# Mutating a minibinder against a Paenibacillus EIIB subunit

The target is the PTS transporter subunit EIIB from Paenibacillus.

Target sequence: MNYDQLAKEILSRVGGIENVTSVVHCVTRLRFQLKDEGLAKTEELKNLSGVITVMQSGGQYQVVVGNEVPDVHKAITKIRKWSSDDEETLIPMTKKHPKETSSIVLLI

Starting binder sequence: GSSSEKFEDLLEDAREAVKFIAEEVSKTDSKELKKAAKRVQKALKRVKKRKDLKEFHKLGEKFVKAAKKKGFDSAELKELEILLKFIR

Predicted starting complex, target first:
């Protein structure tokens, strides 16, 4: 599976990286906080190969990926870093970016 | 990050998946599936430690098998199968 492609397809359909306040993952789900959930294209997300379904609950926009969710989350984090690196970011970005880059909330 | 965080992540995903499945099963005419879904929900509510997942796993597998036999096929059933594999 191409996790980079799936991550790009998911991000575009949640309103782009600019619409993402944070994203974490659990065992099967990406859990987004979005600035505007109205920008999300829920039916298109449900139809993506690699997406099981989408749910909205408790102000959280949830994309169910399944087993591969850690890899997809890592790919999403990588895409955000590419965008940030347009500013010639040197090695220590900030103390807010832990080296493991797991379930920790992305700052936007 | 410890096994406690993964345990809580599993419970969070499982609770949401089972809640949706129970709602969808309630729309069917199957008394068998409705009863099986309630048992899964009750077992999940009783989980406080990782060892308590054994009954949830057992009842979850029985529910999945019954649901497939009756042609109940939802995305959340697929998610539940995945979650059950994490328990072993």
């Amino acid at each position: 599976m191409n996790y980079d492609q799936l991550a790009k397809e998911i991000l575009s359909r949640v309103g782009g990286i600019e619409n993402v306040t944070s994203v974490v993952h659990c065992v099967t789900r990406l859990r987004f906080q979005l600035k505007d959930e109205g920008l999300a294209k829920t039916e298109e997300l449900k139809n993506l190969s690699g997406v099981i379904t989408v749910m909205q609950s408790g102000g959280q926009y949830q994309v169910v990926v399944g087993n591969e969710v850690p890899d997809v989350h890592k790919a999403i984090t990588k895409i955000r870093k590419w965008s940030s690196d347009d500013e010639e970011t040197l090695i220590p970005m900030t103390k807010k970016h832990p080296k493991e880059t797991s379930s920790i909330v992305l700052l936007i | 990050g410890s096994s406690s965080e993964k345990f809580e992540d599993l419970l969070e995903d499982a609770r949401e998946a089972v809640k949706f499945i129970a709602e969808e099963v309630s729309k069917t005419d199957s008394k068998e599936l409705k009863k099986a879904a309630k048992r899964v929900q009750k077992a999940l509510k009783r989980v406080k430690k990782r060892k308590d997942l054994k009954e949830f796993h057992k009842l979850g597998e029985k529910f999945v098998k019954a649901a497939k036999k009756k042609g109940f096929d939802s995305a959340e059933l697929k998610e539940l199968e995945i979650l059950l594999k994490f328990i072993r």

All structures and effects here are computed rather than measured, with each outcome drawn from a comparison of predicted interfaces.

## 1. Isoleucine 82 to histidine

The first mutant changes the binder's isoleucine 82 to histidine, and computed binding stays level with the starting design, our reference. In helix 4, Ile82 rests against the target's Thr28. Histidine instead meets the target's Gly66 and Asn67, forming hydrogen bonds with Asn67 that involve backbone atoms. These new contacts may simply offset the lost one, and the mutation is not kept.

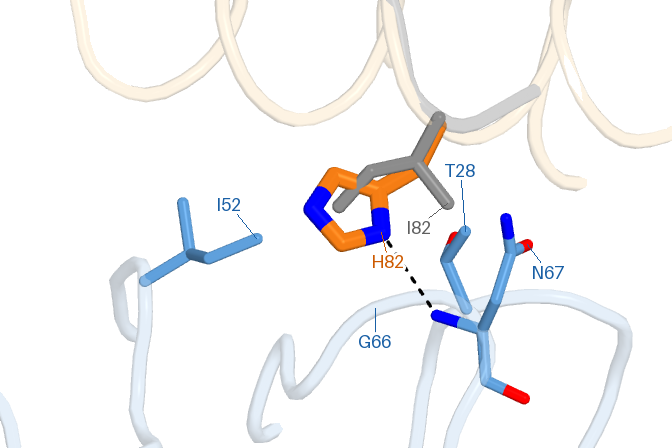
Isoleucine 82 (gray) to histidine (orange), with target Thr28, Ile52, Gly66 and Asn67 in blue and the old binder laid onto the new pose. In every panel, a dashed line is a polar contact in that particular model; the text counts only contacts that most of the models share.

## 2. Aspartate 9 to valine, glutamate 76 to methionine

Changing aspartate 9 to valine and glutamate 76 to methionine is predicted to weaken binding greatly. Both positions keep their target partners: Cys26 for position 9 in helix 1, and Met55 for position 76 in helix 4. The binder's Asp13 even gains contact with Cys26. The contacts do not explain the loss, and neither mutation can be blamed alone. The reference stands.

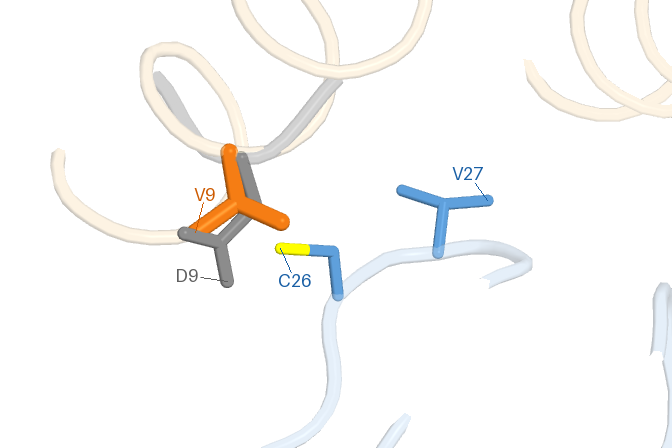
Aspartate 9 to valine beside target Cys26 and Val27, with the old binder laid onto the new pose.

## 3. Glutamate 12 to phenylalanine, aspartate 13 to leucine

This mutant takes glutamate 12 to phenylalanine and aspartate 13 to leucine, and it comes out far behind in the prediction. In the reference, both helix 1 acids form salt bridges with the target's Arg31. Asp13 also hydrogen-bonds to the backbone of target Val27 and Thr28, and to the Thr28 side chain.

A carboxylate can accept several hydrogen bonds at once, while leucine's side chain accepts none. Losing this polar network is a likely cause, although the mutant cannot be placed reliably on the target. Both mutations are dropped.

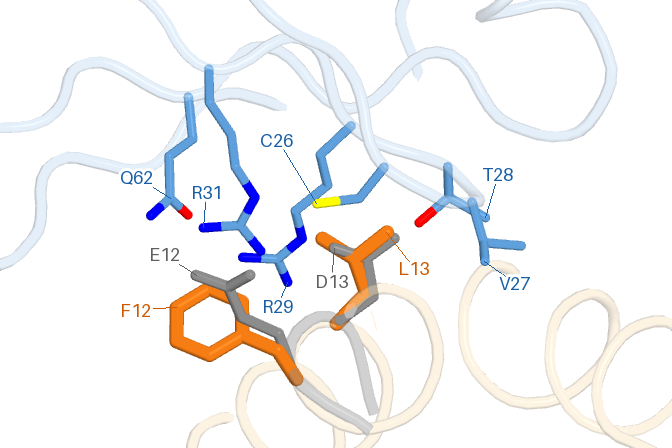
Glutamate 12 to phenylalanine and aspartate 13 to leucine, laid onto the earlier pose near target Val27, Thr28, Arg29 and Arg31.

## 4. Glutamate 16 to aspartate, alanine 75 to proline

Together, glutamate 16 to aspartate and alanine 75 to proline are predicted to strengthen binding. The shorter acid in helix 1 keeps the salt bridges to target Arg29 and Arg31, and proline lies against target Ile52 and Thr53 as alanine did.

With the partners unchanged, the contacts give no clear reason for the gain. Aspartate has less flexibility to lose on binding, and proline may steady the beginning of helix 4, but their effects cannot be separated here. This mutant becomes the reference.

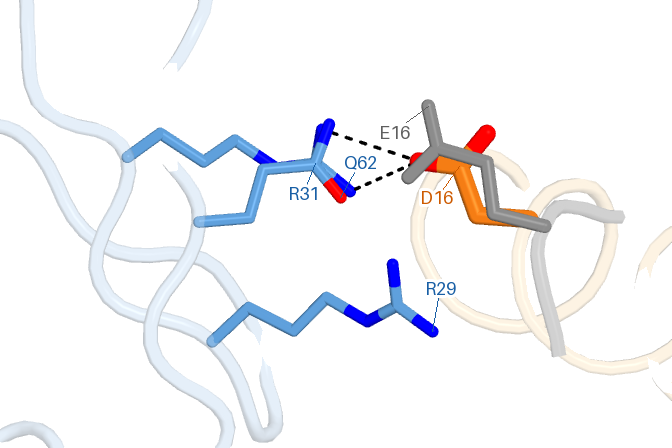
Glutamate 16 to aspartate, with target Arg29, Arg31 and Gln62.

## 5. Aspartate 13 to valine, glutamate 76 to lysine

With aspartate 13 to valine and glutamate 76 to lysine, computed binding goes down sharply. No dependable bound arrangement emerges, so the new contacts are unknown. Valine cannot reproduce the hydrogen bonds from Asp13 to the target's Val27–Thr28 loop. Lysine, replacing an acid beside target Met55, may also be unwelcome so near target Arg29. The reference is unchanged.

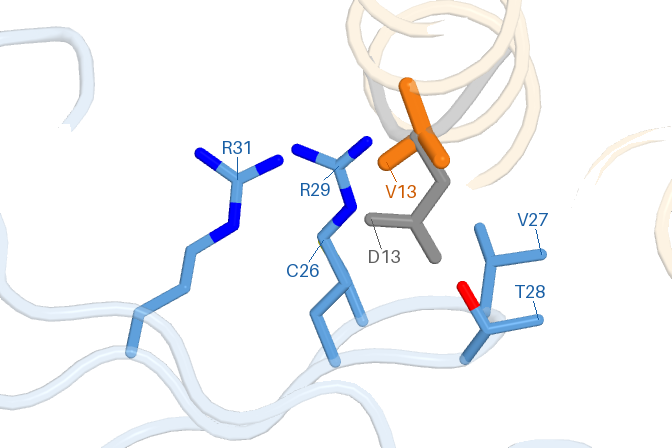
Aspartate 13 to valine, with target Cys26, Val27, Thr28, Arg29 and Arg31.

## 6. Aspartate 13 to alanine, aspartate 16 to phenylalanine

Mutating aspartate 13 to alanine and aspartate 16 to phenylalanine is predicted to be very damaging. The pair removes two acids that engage target Arg29 and Arg31, and the binder's placement becomes uncertain. Alanine is too small to crowd its neighbours, so any harm at position 13 probably reflects missing polar chemistry, though phenylalanine may add problems of its own. Neither mutation is carried forward.

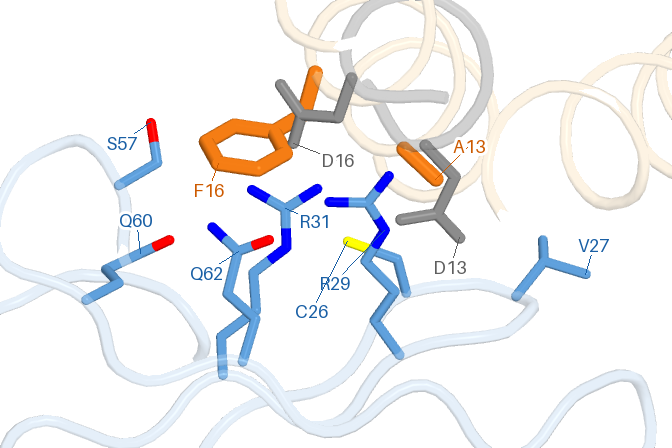
Aspartate 13 to alanine and aspartate 16 to phenylalanine, near target Arg29, Arg31, Ser57 and Gln62.

## 7. Glutamate 12 to arginine, glutamate 79 to lysine

Glutamate 12 to arginine and glutamate 79 to lysine put this mutant far behind in the prediction. In the reference, Glu12 pairs with target Arg31. Glu79, in helix 4, forms a salt bridge with target Arg29, hydrogen-bonds to Thr28 and touches the target's Val64. Reversing both charges plausibly turns attraction into repulsion, though the mutant has no trustworthy docked structure to inspect. It is set aside.

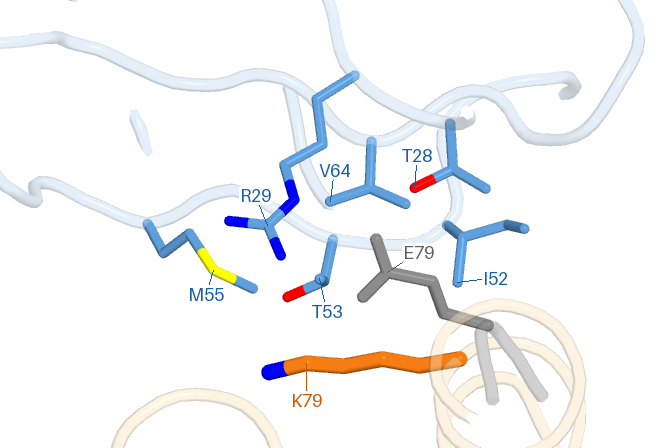
Glutamate 79 to lysine, with target Thr28, Arg29, Met55 and Val64 among the surrounding residues.

## 8. Glutamate 76 to aspartate

On its own, glutamate 76 to aspartate is predicted to weaken binding. Glutamate leans on the target's Met55, whereas aspartate only grazes Met55, Thr53 and Arg29. Because the charge is the same, the likely cause is reach: a side chain shorter by one carbon no longer covers this patch. The reference keeps Glu76.

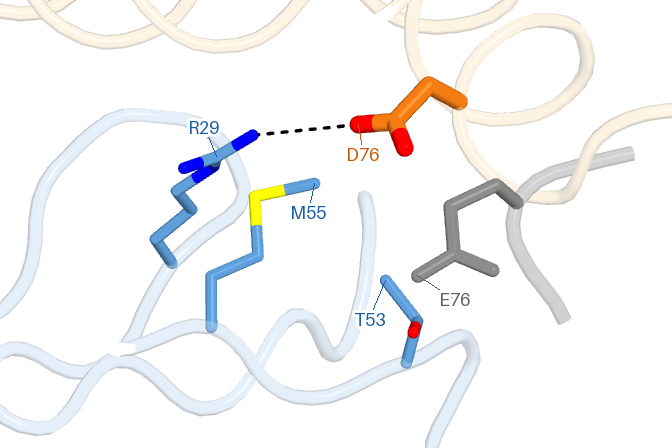
Glutamate 76 to aspartate, with target Arg29, Thr53 and Met55.

## 9. Valine 64 to isoleucine

Changing the binder's valine 64 to isoleucine leaves computed binding about where it was. This position lies in helix 3, and neither side chain makes lasting contact with the target. A conservative swap away from the interface appears to matter little, and it is not adopted.

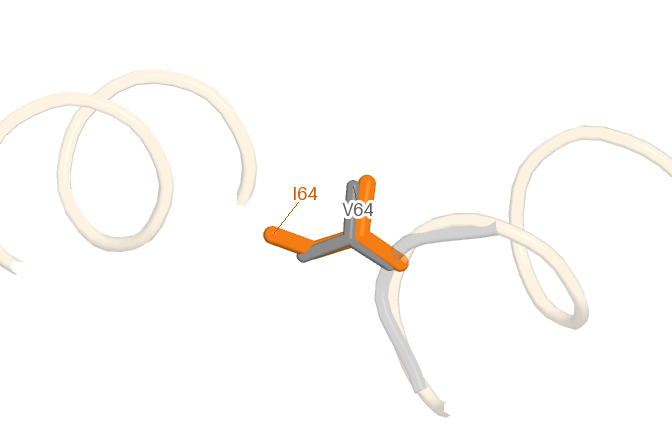
Valine 64 to isoleucine, with the old binder laid onto the new pose and no target residue near enough to draw.

## 10. Glutamate 76 to leucine

When the mutation is glutamate 76 to leucine, computed binding goes up. Leucine keeps the contact with target Met55 and adds Thr53, while the binder shifts on the target. Its branched, nonpolar side chain probably suits the methionine and the threonine's methyl group better than a carboxylate does.

This does not show that any hydrophobic residue will serve, since methionine here was part of the large loss in mutant 2. Leu76 joins Asp16 and Pro75 in the new reference.

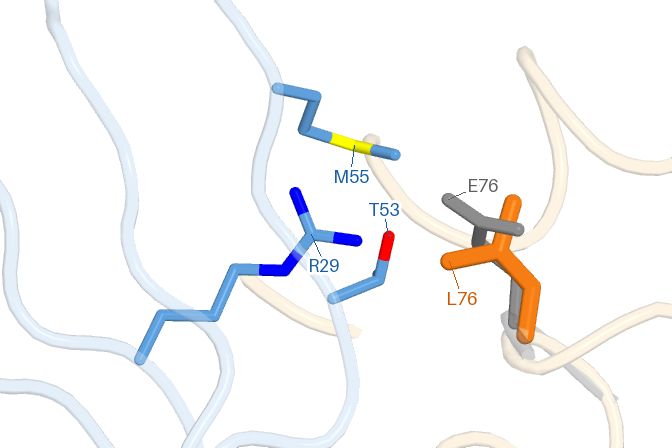
Glutamate 76 to leucine near target Arg29, Thr53 and Met55, with the old binder laid onto the new pose.

## 11. Lysine 78 to methionine, glutamate 79 to lysine

Combining lysine 78 to methionine with glutamate 79 to lysine is predicted to weaken binding severely. In the reference, Lys78 lies against target Ile52 and Glu79 engages Thr28 and Arg29; the mutant's position is too uncertain to assign contacts. Lys79 has now appeared in two heavy losses, which suggests a poor match with target Arg29, although each time another mutation accompanies it. The reference holds.

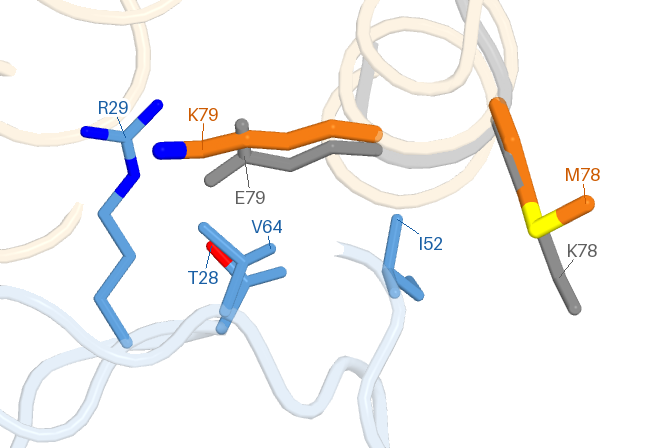
Lysine 78 to methionine and glutamate 79 to lysine, laid onto the earlier pose near target Thr28, Arg29, Ile52 and Val64.

## 12. Alanine 17 to glycine

Alanine 17 to glycine is predicted to be tolerated, with no clear gain or loss. Either residue at this helix 1 position only brushes target Arg29. The binder shifts and its Glu12 picks up contact with target Cys26, apparently without net benefit. Alanine stays.

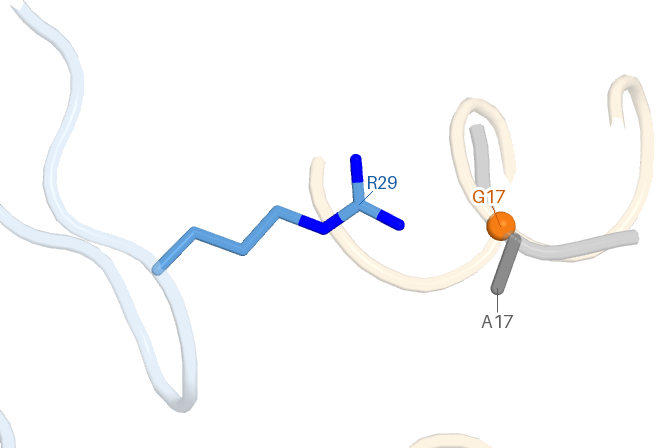
Alanine 17 to glycine, beside target Arg29.

## 13. Glutamate 12 to tryptophan, phenylalanine 86 to histidine

The mutant carrying glutamate 12 to tryptophan and phenylalanine 86 to histidine comes out ahead in the prediction. Trp12 gives up the salt bridge to target Arg31 but still lies against that residue and makes a backbone hydrogen bond to it. It also spreads across target Cys26, Lys96, His97 and Pro98. In helix 4, His86 keeps phenylalanine's contact with target Val27 and adds a hydrogen bond to Asn67. The binder shifts, and its Leu10 gains contact with Val27.

The broad indole ring may more than repay the lost charge pair, and histidine offers a polar group that phenylalanine lacks. Either or both could explain the gain, and both enter the reference.

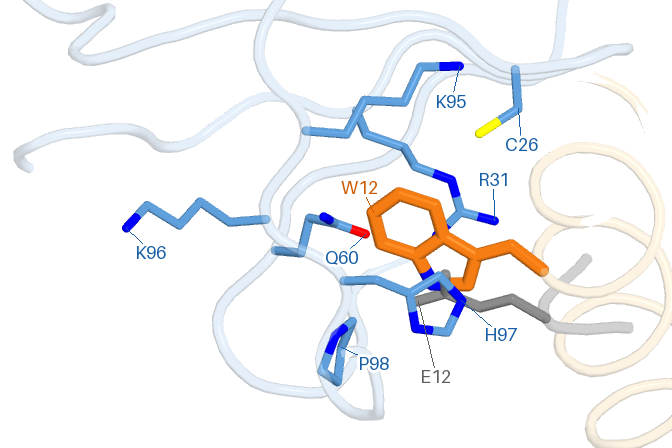
Glutamate 12 to tryptophan, with target Cys26, Arg31 and the stretch from Lys95 to Pro98.

## 14. Aspartate 13 to glutamine, histidine 86 to valine

After aspartate 13 to glutamine and histidine 86 to valine, computed binding falls steeply. Glutamine still hydrogen-bonds to target Thr28, but loses the bonds to the loop backbone and the salt bridge to Arg31. Val86 scarcely reaches target Val27 and makes no bond to Asn67.

The changes spread along helix 1. Trp12 loses target Cys26 and its backbone bond to Arg31, while Asp16 switches from Arg31 to Arg29 and bonds to target Ser57. A neutral amide seems a poor substitute for Asp13, though valine may share the blame. Neither is kept.

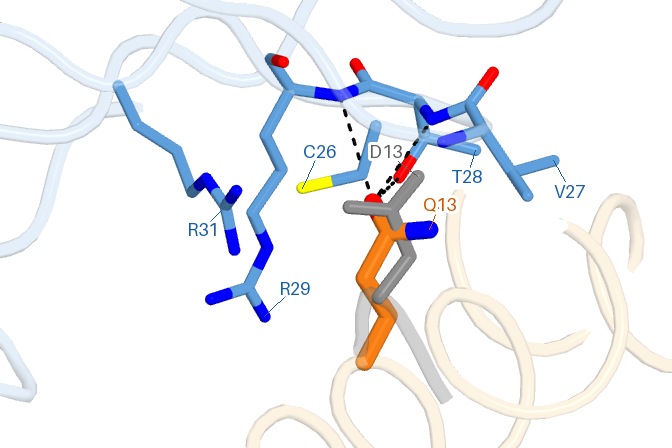
Aspartate 13 to glutamine, with target Cys26, Val27, Thr28, Arg29 and Arg31.

## 15. Aspartate 13 to isoleucine, phenylalanine 20 to proline

Aspartate 13 to isoleucine, paired with phenylalanine 20 to proline, is predicted to be highly damaging. Isoleucine touches target Cys26, Val27 and Arg29 but makes none of aspartate's polar bonds. Proline loses the contacts of Phe20 with target Met55 and Ser57, and may distort helix 1 because it lacks a backbone amide hydrogen.

The binder's Trp12 again loses Cys26 and its bond to Arg31, and Asp16 again turns to Arg29. This repetition suggests that Asp13 helps hold its neighbours in position. The reference remains as it was.

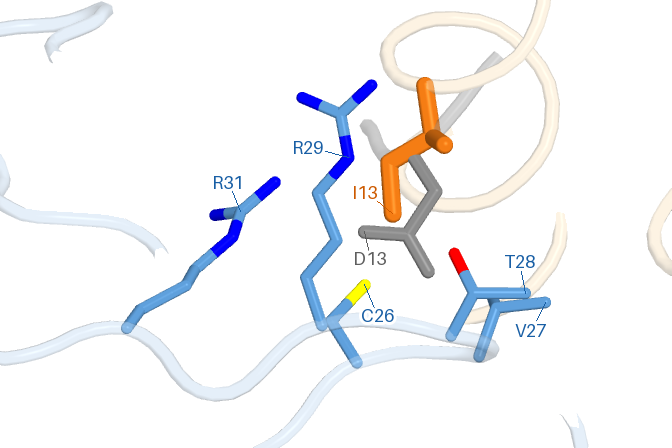
Aspartate 13 to isoleucine, with target Cys26, Val27, Thr28, Arg29 and Arg31.

## 16. Glutamate 79 to methionine

The single mutation glutamate 79 to methionine lands far behind in the prediction. Methionine fits against target Arg29, Met55 and Val64, but the hydrogen bond to Thr28 and the salt bridge to Arg29 disappear. Nearby, the binder's Leu76 loses target Met55, and its Ile82 loses Thr28.

This mutant isolates position 79. Since a neutral side chain of similar length fares so poorly, the carboxylate itself appears important, which also fits both lysine mutants. Glu79 is retained.

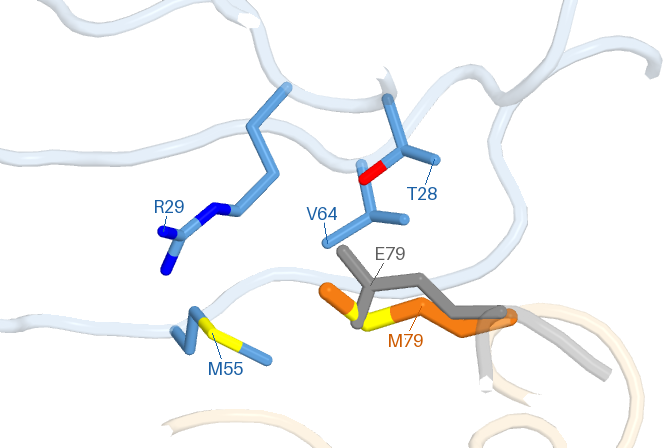
Glutamate 79 to methionine, with target Thr28, Arg29, Met55 and Val64.

## 17. Lysine 6 to glutamate, isoleucine 82 to leucine

Lysine 6 to glutamate and isoleucine 82 to leucine together make little difference to computed binding. Position 6, in helix 1, only skims target Val27 with either charge. Leu82 trades contact with target Thr28 for Gly66, much as histidine did in mutant 1, so this position seems to allow alternatives. The reference does not change.

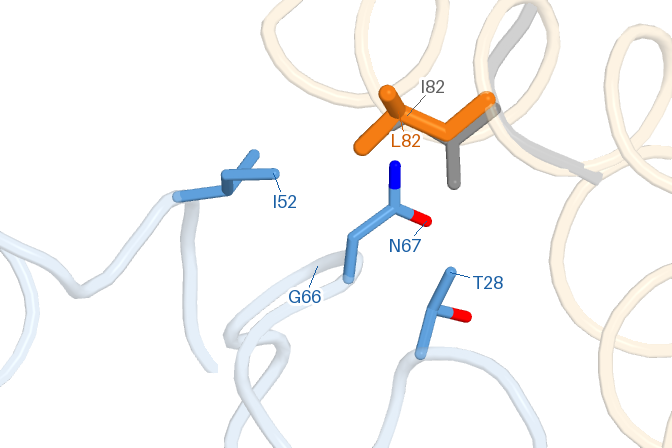
Isoleucine 82 to leucine near target Thr28, Ile52, Gly66 and Asn67, with the old binder laid onto the new pose.

## The final design

The best design is mutant 13, which comes out far ahead of the start in the prediction. It carries glutamate 12 to tryptophan, glutamate 16 to aspartate, alanine 75 to proline, glutamate 76 to leucine and phenylalanine 86 to histidine.

Final binder sequence: GSSSEKFEDLLWDARDAVKFIAEEVSKTDSKELKKAAKRVQKALKRVKKRKDLKEFHKLGEKFVKAAKKKGFDSPLLKELEILLKHIR

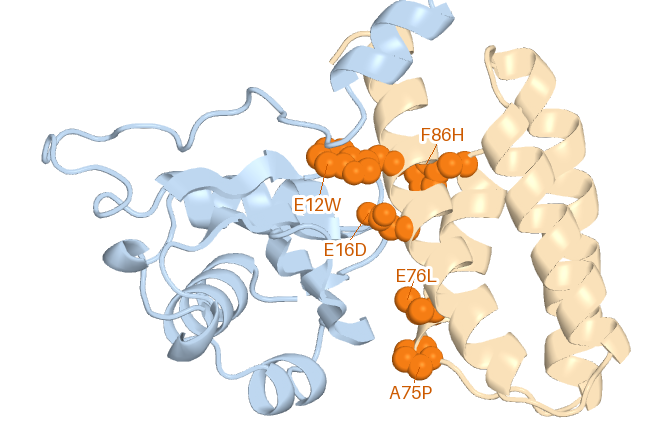
The whole final complex, with the target in pale blue, the binder in pale orange and the side chains that differ from the start as orange spheres.

## What this target wants from a binder

The predictions favor an acidic centre presented by helices 1 and 4. The binder's Asp13 holds the backbone of the target's Val27–Thr28 loop and pairs with Arg31, while Glu79 engages target Thr28 and Arg29. Asp16 supports them through target Arg31 and Gln62. The evidence is most direct for Glu79; every mutant lacking Asp13 falls far behind, but each also carries a second mutation.

Around this centre, the favored design packs closely. Trp12 covers the target's Lys96–Pro98 stretch, Leu76 and Phe20 meet target Met55, and Pro75 sits on target Ile52 and Thr53. The binder's Leu10, Leu83 and His86 gather around target Val27, with His86 also bonding to Asn67. Of the adopted mutations, only Leu76 is shown to raise computed binding by itself. Asp9, which pairs with target Lys95 in the final model, is prudent to keep, whereas binder positions 6, 17, 64 and 82 tolerate the substitutions tried.

The predictions argue against removing the carboxylates at binder positions 13 and 79, placing positive charges opposite the target's arginines, or shortening position 76 to aspartate. They favor adding nonpolar surface around the acidic centre while leaving its hydrogen bonds and salt bridges intact.